Client: The site I'm asking about has an arginine standing out from a helix, with a glutamate one turn along. It belongs to a DinB-like domain-containing protein from Lewinellaceae, and my binder is a 65-residue minibinder with two helices.

The target sequence, possibly a single domain, is: MQYPIGQFILPELSIAAENRLAYVREIGELPASFAAAALELKARGKLDATYRPGGWTARQVIHHVLDSHVNAYVRHKRILTEEHPTLVPYDEKRWAELPDVTAVPVQSSLDALRGLHLRWSVLLATCTDAQWMRTAYHGGAGVDYRLDQLAAQYAWHGKHHLGHLRVILGEAI

The starting design is: SEKERKQIKRILQLMLASAFVAKSEAQQALADAGGNKKARKALKKLIKQLETLKDILEKMIVAYS

Computed backbone of the complex, before any changes:
Amino acid sequence: MQYPIGQFILPELSIAAENRLAYVREIGELPASFAAAALELKARGKLDATYRPGGWTARQVIHHVLDSHVNAYVRHKRILTEEHPTLVPYDEKRWAELPDVTAVPVQSSLDALRGLHLRWSVLLATCTDAQWMRTAYHGGAGVDYRLDQLAAQYAWHGKHHLGHLRVILGEAI
Amino acid sequence: SEKERKQIKRILQLMLASAFVAKSEAQQALADAGGNKKARKALKKLIKQLETLKDILEKMIVAYS
Repeated sequence: MQYPIGQFILPELSIAAENRLAYVREIGELPASFAAAALELKARGKLDATYRPGGWTARQVIHHVLDSHVNAYVRHKRILTEEHPTLVPYDEKRWAELPDVTAVPVQSSLDALRGLHLRWSVLLATCTDAQWMRTAYHGGAGVDYRLDQLAAQYAWHGKHHLGHLRVILGEAI
Repeated sequence: SEKERKQIKRILQLMLASAFVAKSEAQQALADAGGNKKARKALKKLIKQLETLKDILEKMIVAYS
């Protein structure tokens, strides 16, 4: 199942305070639930199983989430410190095929996610309304993003890939 | 006033950020506790109380938004 929680829909209108707080909570909570699913897959010997034919393995998904969220964290800081920066796209498919993805234990990425998401969620928890409205040009999407839209995307993105791990576990989505 | 409301909201945001940090530290301590049954019980209770605090702070931030 390619989209276990549906595709991301960019919220184009203003985003309410409760929704911004929900994104912050979701980002802060992801590492614990993601690690639980990942370590269960490891215990079952399923790290090299795919979530669909032609999809990534659980191992690739786990390392990809770290790669993606390192980039996301930097993007959030650039939006907060620069005036309308350009967010450069990257080739996630080719990144997921590099040798560190197979050579490095998944625990390395799970540990890094825990530390990264703590800093990331604290950063977002303290954003002012004006900071949430700061913008960037998203080169991959070809449109402008507000900081709150970017947070919405990555709250979804973490849950999206948690969904992939849960599909491999045979769990209901 | 609006200035006072913004100041209260800022304080609540800093408290929420501290609760995220405290929960993360408690979770790490729980993972490191090993067979210390008393410590594990206390840490699980602390984590639960921090979740309640985060919920309350989120609702208050919305109210002052």

Consultant: That is the target's Arg25, beside Glu29. The site also takes in a second helix, carrying Arg114, Leu118, Val122, Ala125 and Thr126, with Cys127 and Asp129 just beyond. All the structures and outcomes here are computed, not measured, and may be mistaken.

Client: In the binder's first helix, would glutamine 13 to tyrosine, leucine 16 to tyrosine and phenylalanine 20 to tryptophan hurt binding?

Consultant: Yes, they're predicted to hurt badly, and the model finds no reliable docking. Originally Gln13 hydrogen-bonds to the backbone of the target's Cys127, Leu16 grazes Leu21 and Ala125, and Phe20 rests on Val24, Arg25 and Ala125. Larger rings may overcrowd this face, though no single mutation can be blamed.

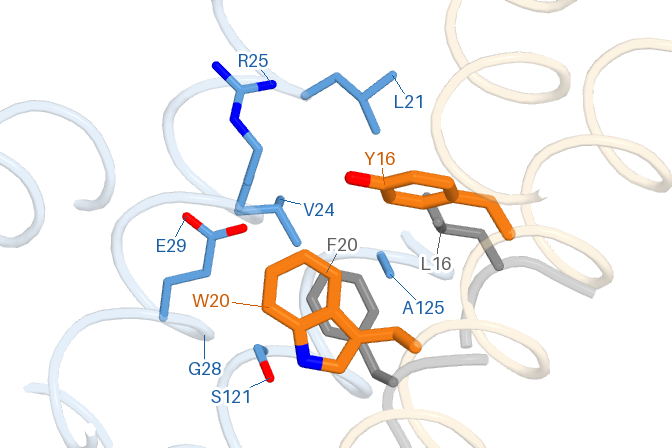
Phenylalanine 20 to tryptophan and leucine 16 to tyrosine near the target's Leu21, Val24 and Ala125, with old side chains gray, new ones orange and target residues blue. These views use one predicted model apiece and draw its polar contacts as dashes; the text goes by what most predictions agree on, which may be fewer bonds.

Client: Does binding get worse or better with leucine 16 to proline, serine 24 to glycine, glutamate 25 to methionine and serine 65 to arginine?

Consultant: Much worse, most likely, with no dependable pose. Proline and glycine both tend to destabilize helices, and here they land in the first helix, where Ser24 packed against the target's Leu118. That is a plausible cause, but untested on its own.

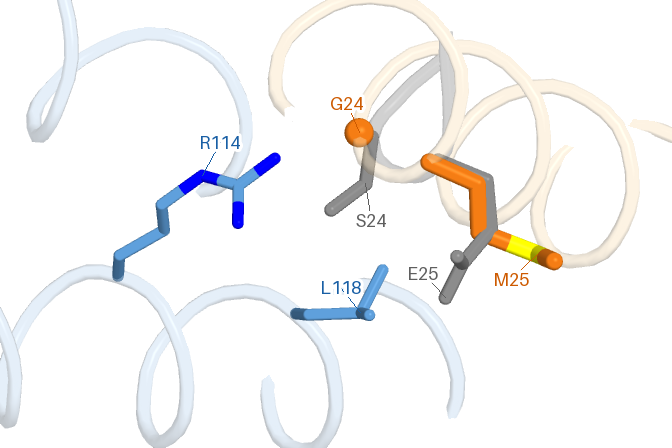
Serine 24 to glycine and glutamate 25 to methionine, laid onto the earlier pose near the target's Arg114 and Leu118.

Client: Does serine 65 to threonine, at the binder's tail, push affinity up or down?

Consultant: Neither direction, the prediction suggests. Threonine's extra methyl turns a glancing touch on the target's Ala17 into packing, and Gln13 and Phe20 pick up the target's Thr126 and Ser121. None of that brings a clear gain, so the starting design stays.

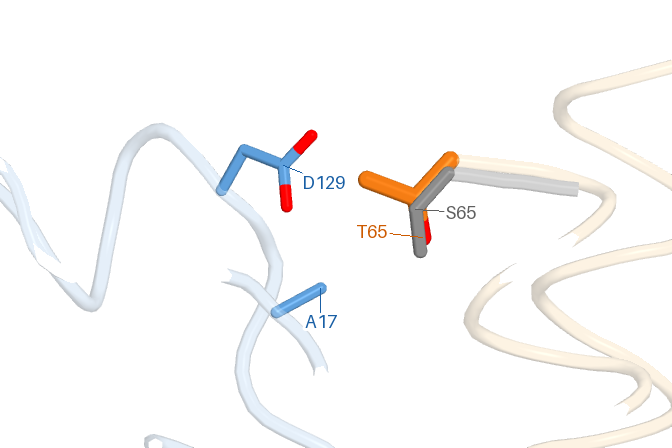
Serine 65 to threonine near the target's Ala17 and Asp129.

Client: With serine 24 to methionine, glutamate 51 to asparagine and isoleucine 61 to phenylalanine, is the binder stronger or weaker?

Consultant: Far weaker, by prediction, and it cannot be placed with confidence. Ser24 sat against the target's Leu118 and Ile61 against Leu21, so bulkier replacements may not fit. Any benefit from removing the charge of Glu51, near the target's Glu29, is hidden.

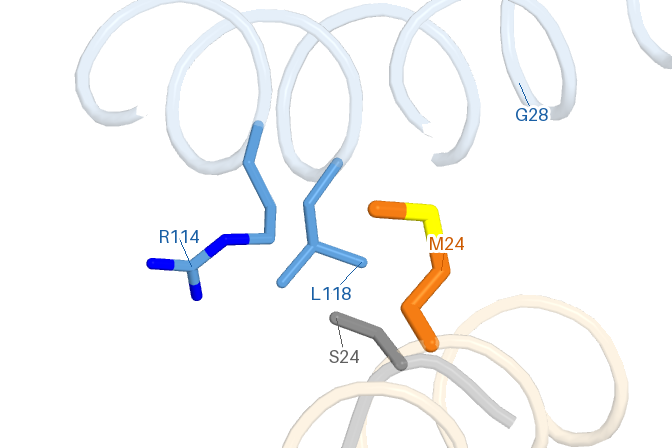
Serine 24 to methionine near the target's Gly28, Arg114 and Leu118.

Client: Would lysine 54 to glutamine, in the second helix, strengthen the grip?

Consultant: Yes, it's predicted to, and this becomes the best design so far. Lysine only brushed the target's Glu29, while glutamine brushes Arg25 too. The binder's Glu51 no longer crowds Glu29, and its Ala17 settles on the target's Val122. Removing a positive charge near Arg25 plausibly helps.

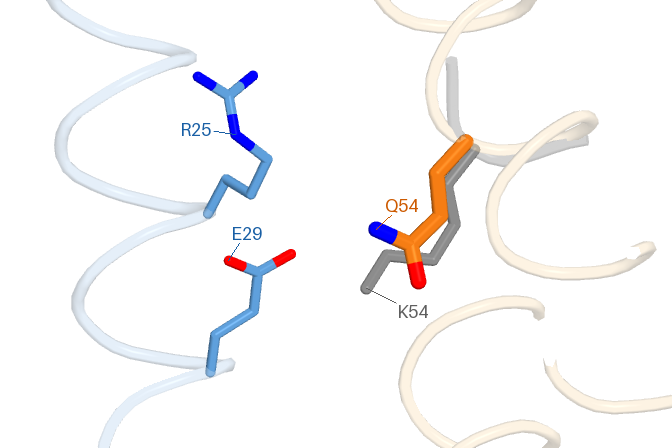
Lysine 54 to glutamine beside the target's Arg25 and Glu29.

Client: Would leucine 50 to asparagine hurt how that design sticks?

Consultant: No, likely no real effect, and it isn't kept. Neither side chain at this second-helix position makes lasting contact with the target.

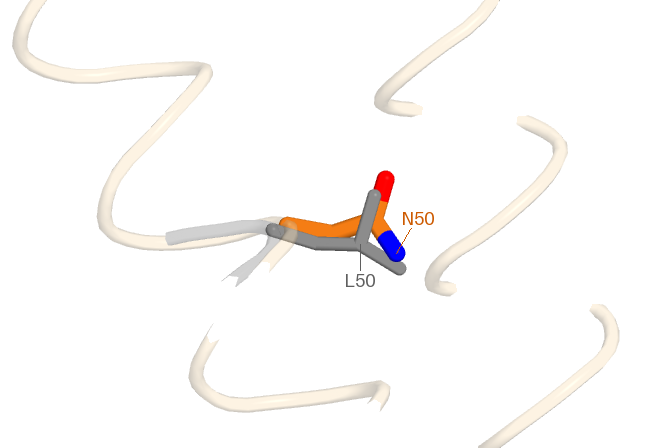
Leucine 50 to asparagine, with no target residue close enough to draw.

Client: Is binding worse or better with phenylalanine 20 to isoleucine and glutamate 51 to aspartate?

Consultant: Better, most likely, and both carry forward. The ring lay across the target's Val24, Ser121 and Ala125, whereas the compact isoleucine packs on Val122. Glu51 had no stable partner by now, but the shorter aspartate forms a salt bridge with Arg25, despite nearing Glu29. The binder's Leu16 and Gln54 also settle onto Ala125 and Arg25. Either mutation could be responsible.

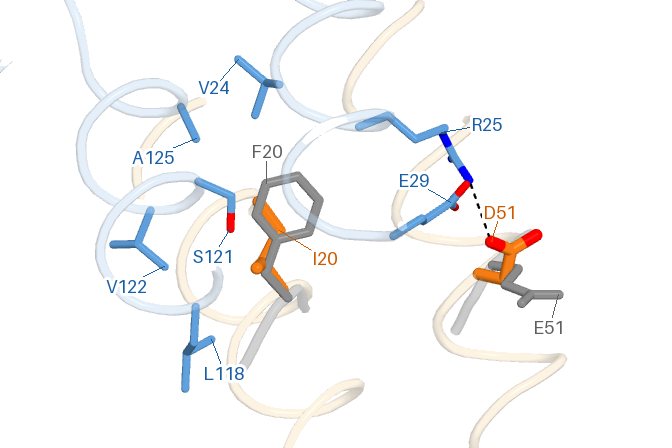
Phenylalanine 20 to isoleucine and glutamate 51 to aspartate, with the target's Arg25, Glu29 and Val122.

Client: I'd welcome your opinion on lysine 9 to leucine, arginine 10 to aspartate and isoleucine 20 to lysine. Affinity up or down?

Consultant: Sharply down in the prediction, with no trustworthy pose. These first-helix mutations remove the side chains that made a salt bridge to the target's Asp129, a hydrogen bond to the Thr126 backbone and a nonpolar contact with Val122. Any of those losses might matter.

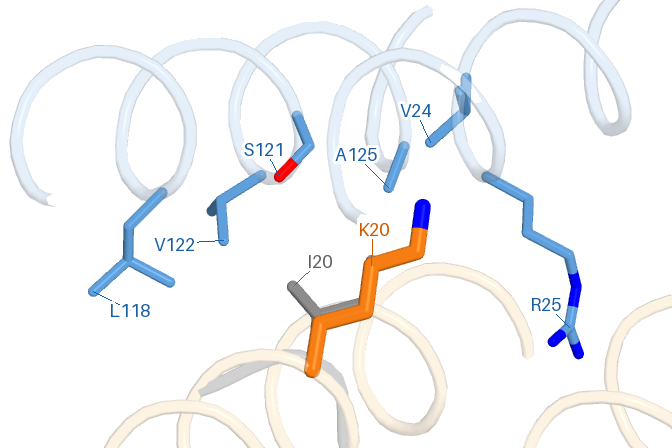
Isoleucine 20 to lysine, laid onto the earlier pose near the target's Leu118, Val122 and Ala125.

Client: Do serine 18 to alanine, alanine 31 to glutamate, asparagine 36 to aspartate and aspartate 55 to threonine make a stronger binder or a weaker one?

Consultant: A stronger one is predicted, and all four join the best design so far. Glu31, on the first helix, adds a salt bridge to the target's Arg114 where alanine offered nothing. Thr55 hydrogen-bonds to Arg25, which aspartate only skimmed. Positions 18 and 36 stay clear of the target, so the arginine contacts are the likeliest explanation.

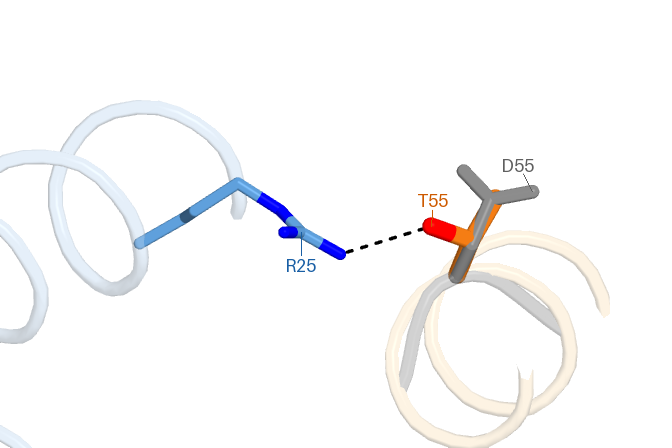
Aspartate 55 to threonine beside the target's Arg25.

Client: Would serine 24 to threonine, aspartate 51 to serine, tyrosine 64 to asparagine and serine 65 to threonine tighten the hold?

Consultant: No, predicted binding stays roughly where it was, so none is kept. Thr24 adds packing on the target's Arg114, and Thr65 on its Ala17. Ser51 trades the salt bridge to Arg25 for a hydrogen bond involving backbone, and escapes repulsion from Glu29. Gains and losses may cancel.

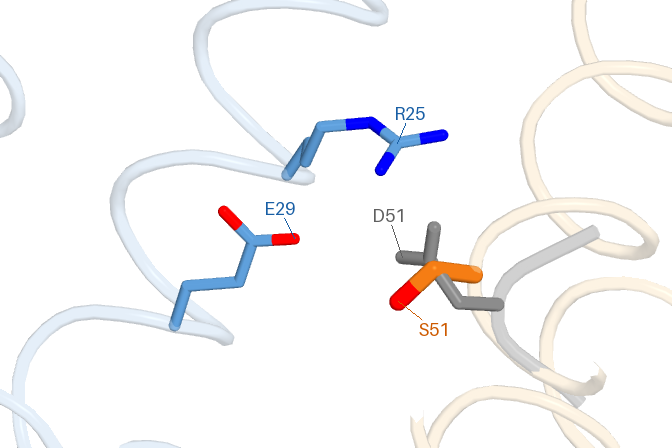
Aspartate 51 to serine near the target's Arg25 and Glu29.

Client: Would leucine 16 to tryptophan hurt?

Consultant: Yes, it's predicted to. Leucine packed on the target's Ala125, and tryptophan reaches Leu21 and Val24 as well, but the binder's Gln13 loses its packing on Thr126. The large ring may prop the first helix away from its seat.

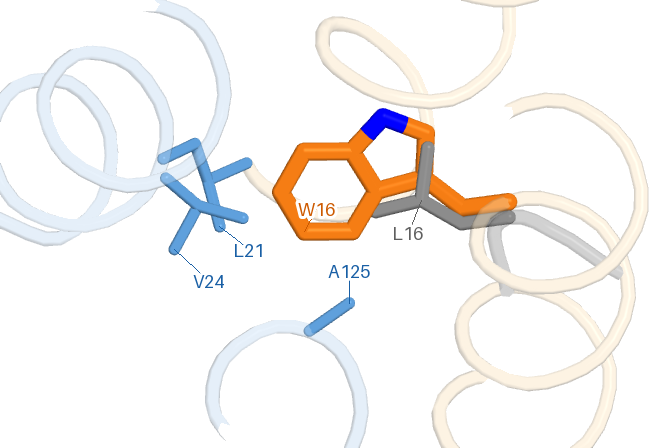
Leucine 16 to tryptophan against the target's Leu21, Val24 and Ala125.

Client: Can you tell me whether binding gets worse or better with glutamine 13 to serine and glutamate 58 to aspartate?

Consultant: Far worse, most likely. Serine gives up glutamine's packing on the target's Thr126 and its bond to the Cys127 backbone, and the binder's Arg10 loses its bond to Thr126. Asp58 keeps both the packing on Leu21 and the salt bridge to Arg25. That points to position 13 being too short, without proving it.

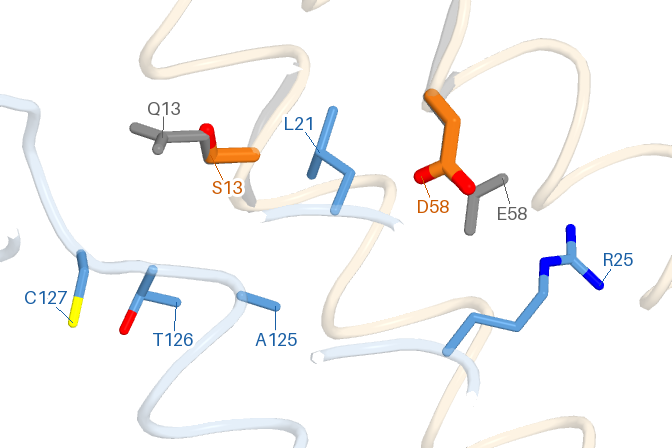
Glutamate 58 to aspartate and glutamine 13 to serine, with the target's Leu21, Arg25, Thr126 and Cys127.

Client: Which way does affinity move with glutamate 31 to leucine, aspartate 51 to arginine and isoleucine 61 to methionine?

Consultant: Down, the model suggests. Leu31 cannot keep the salt bridge to the target's Arg114. Arg51 pairs with Glu29 but puts a positive charge beside Arg25, while Met61 still packs on Leu21. The binder's Arg10 again lets go of Thr126. Losing acidic partners for both target arginines probably contributes.

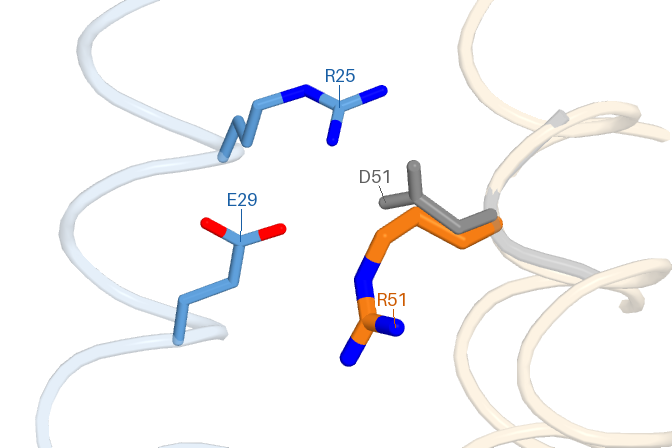
Aspartate 51 to arginine near the target's Arg25 and Glu29.

Client: Which describes methionine 15 to lysine, leucine 46 to lysine and alanine 63 to lysine: stronger than the best design so far, or weaker?

Consultant: Stronger, as computed, and all three are carried forward. These positions, spread over both helices, make no lasting target contact before or after. The binder's Gln27 newly packs on the target's Ala32, but the contacts don't really explain the gain.

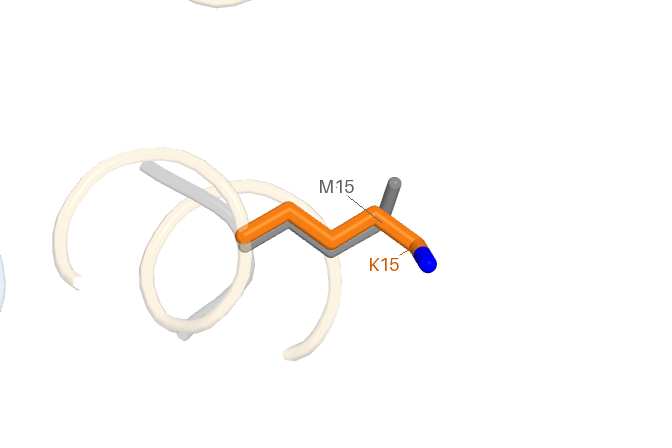
Methionine 15 to lysine, with no target residue within drawing range.

Client: Would alanine 17 to glutamine, in the binder's first helix, strengthen the grip?

Consultant: No, it's expected to weaken it. Alanine only grazed the target's Val122 and Thr126, whereas glutamine packs on both and hydrogen-bonds to Thr126 and the Val122 backbone. The contacts alone would suggest a gain. Perhaps squeezing in a polar side chain and stripping its water costs more than the bonds repay.

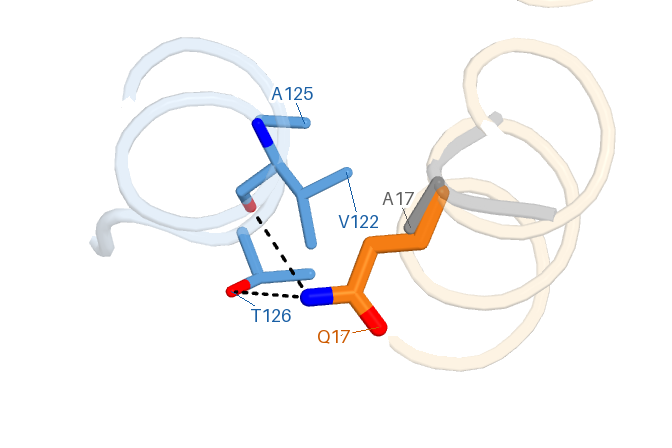
Alanine 17 to glutamine against the target's Val122, Ala125 and Thr126.

Client: Would isoleucine 20 to arginine hurt how the binder sticks?

Consultant: Yes, a large loss is predicted. Arginine leaves the target's Val122 for Val24, while the binder's Leu16 comes off Ala125 and Gln27 off Ala32. A long, charged side chain seems to unseat the helix from this largely nonpolar patch, which fits the earlier variant containing lysine here.

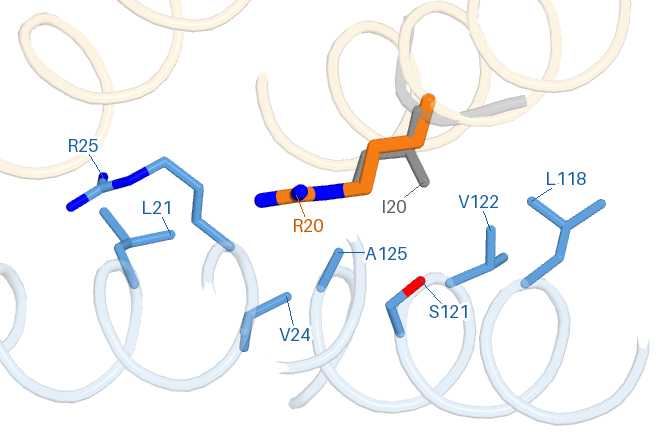
Isoleucine 20 to arginine among the target's Val24, Arg25 and Val122.

Client: Is binding worse or better with glutamine 27 to glutamate, glutamine 54 to methionine and isoleucine 61 to valine?

Consultant: Most likely neither, so the design is unchanged. Glu27 loosens the contact with the target's Ala32, but Met54 still packs on Arg25 and Val61 on Leu21. These second-helix positions appear to tolerate uncharged replacements of similar size.

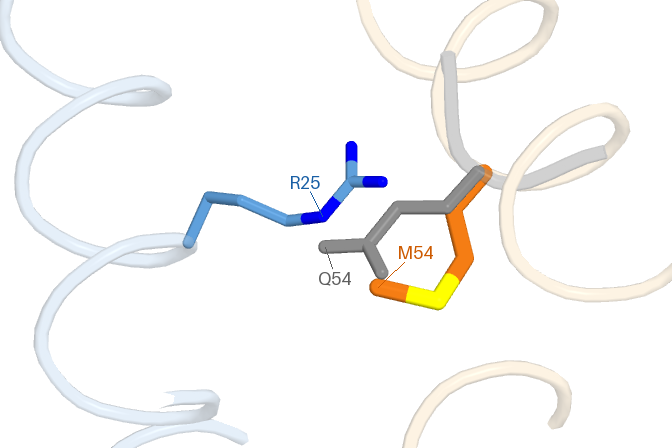
Glutamine 54 to methionine beside the target's Arg25.

Client: Do aspartate 51 to histidine, glutamine 54 to tryptophan and glutamate 58 to glutamine push affinity up or down?

Consultant: Down, by prediction. His51 hydrogen-bonds to the target's Arg25, Trp54 packs on it, and Gln58 stays on Leu21, but positions 51 and 58 both lose their salt bridges. Leaving Arg25 without those acids is a likely cause, though tryptophan's bulk may contribute.

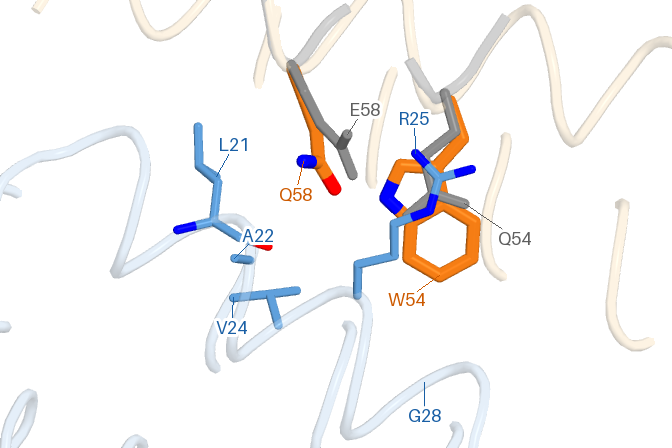
Glutamate 58 to glutamine and glutamine 54 to tryptophan near the target's Leu21 and Arg25.

Client: Which design is best overall?

Consultant: The one from the step adding lysines 15, 46 and 63. It has a confidently modelled interface and is predicted to bind far better than the start.

Its sequence is: SEKERKQIKRILQLKLAAAIVAKSEAQQALEDAGGDKKARKALKKKIKQLDTLQTILEKMIVKYS

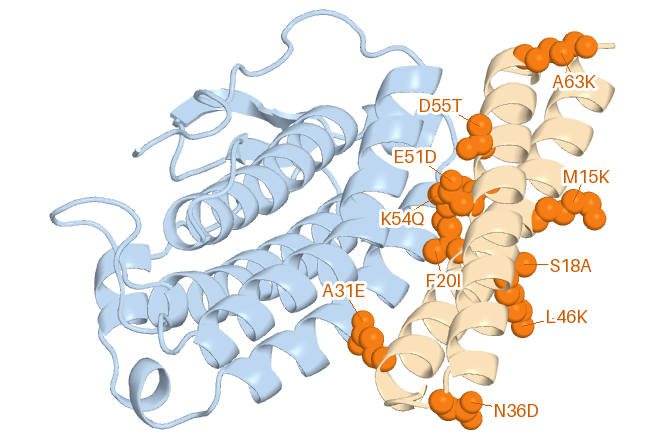
The final complex, with the target pale blue, the binder pale orange and side chains that differ from the start as orange spheres.

Client: So what does this target want from a binder?

Consultant: The predictions favor acidic and polar partners for its exposed arginines. The binder's Asp51 and Glu58 form salt bridges with Arg25, supported by Thr55 and an uncharged residue at 54, while Glu31 and Gln28 hold Arg114. Further along the site, they favor Lys9 opposite the target's Asp129 and a glutamine at 13 long enough to reach the Cys127 backbone.

Between those contacts, they favor modest side chains: leucine 16 on the target's Ala125, isoleucine 20 on Val122, serine or threonine 24 on Leu118, isoleucine or valine 61 on Leu21, and a small alanine at binder position 17. They argue against a bulky ring at 16, a positive charge at 20, helix-breaking residues in the binding helix, and stripping the acids from around Arg25. Extra contacts alone are no guarantee of better predicted binding.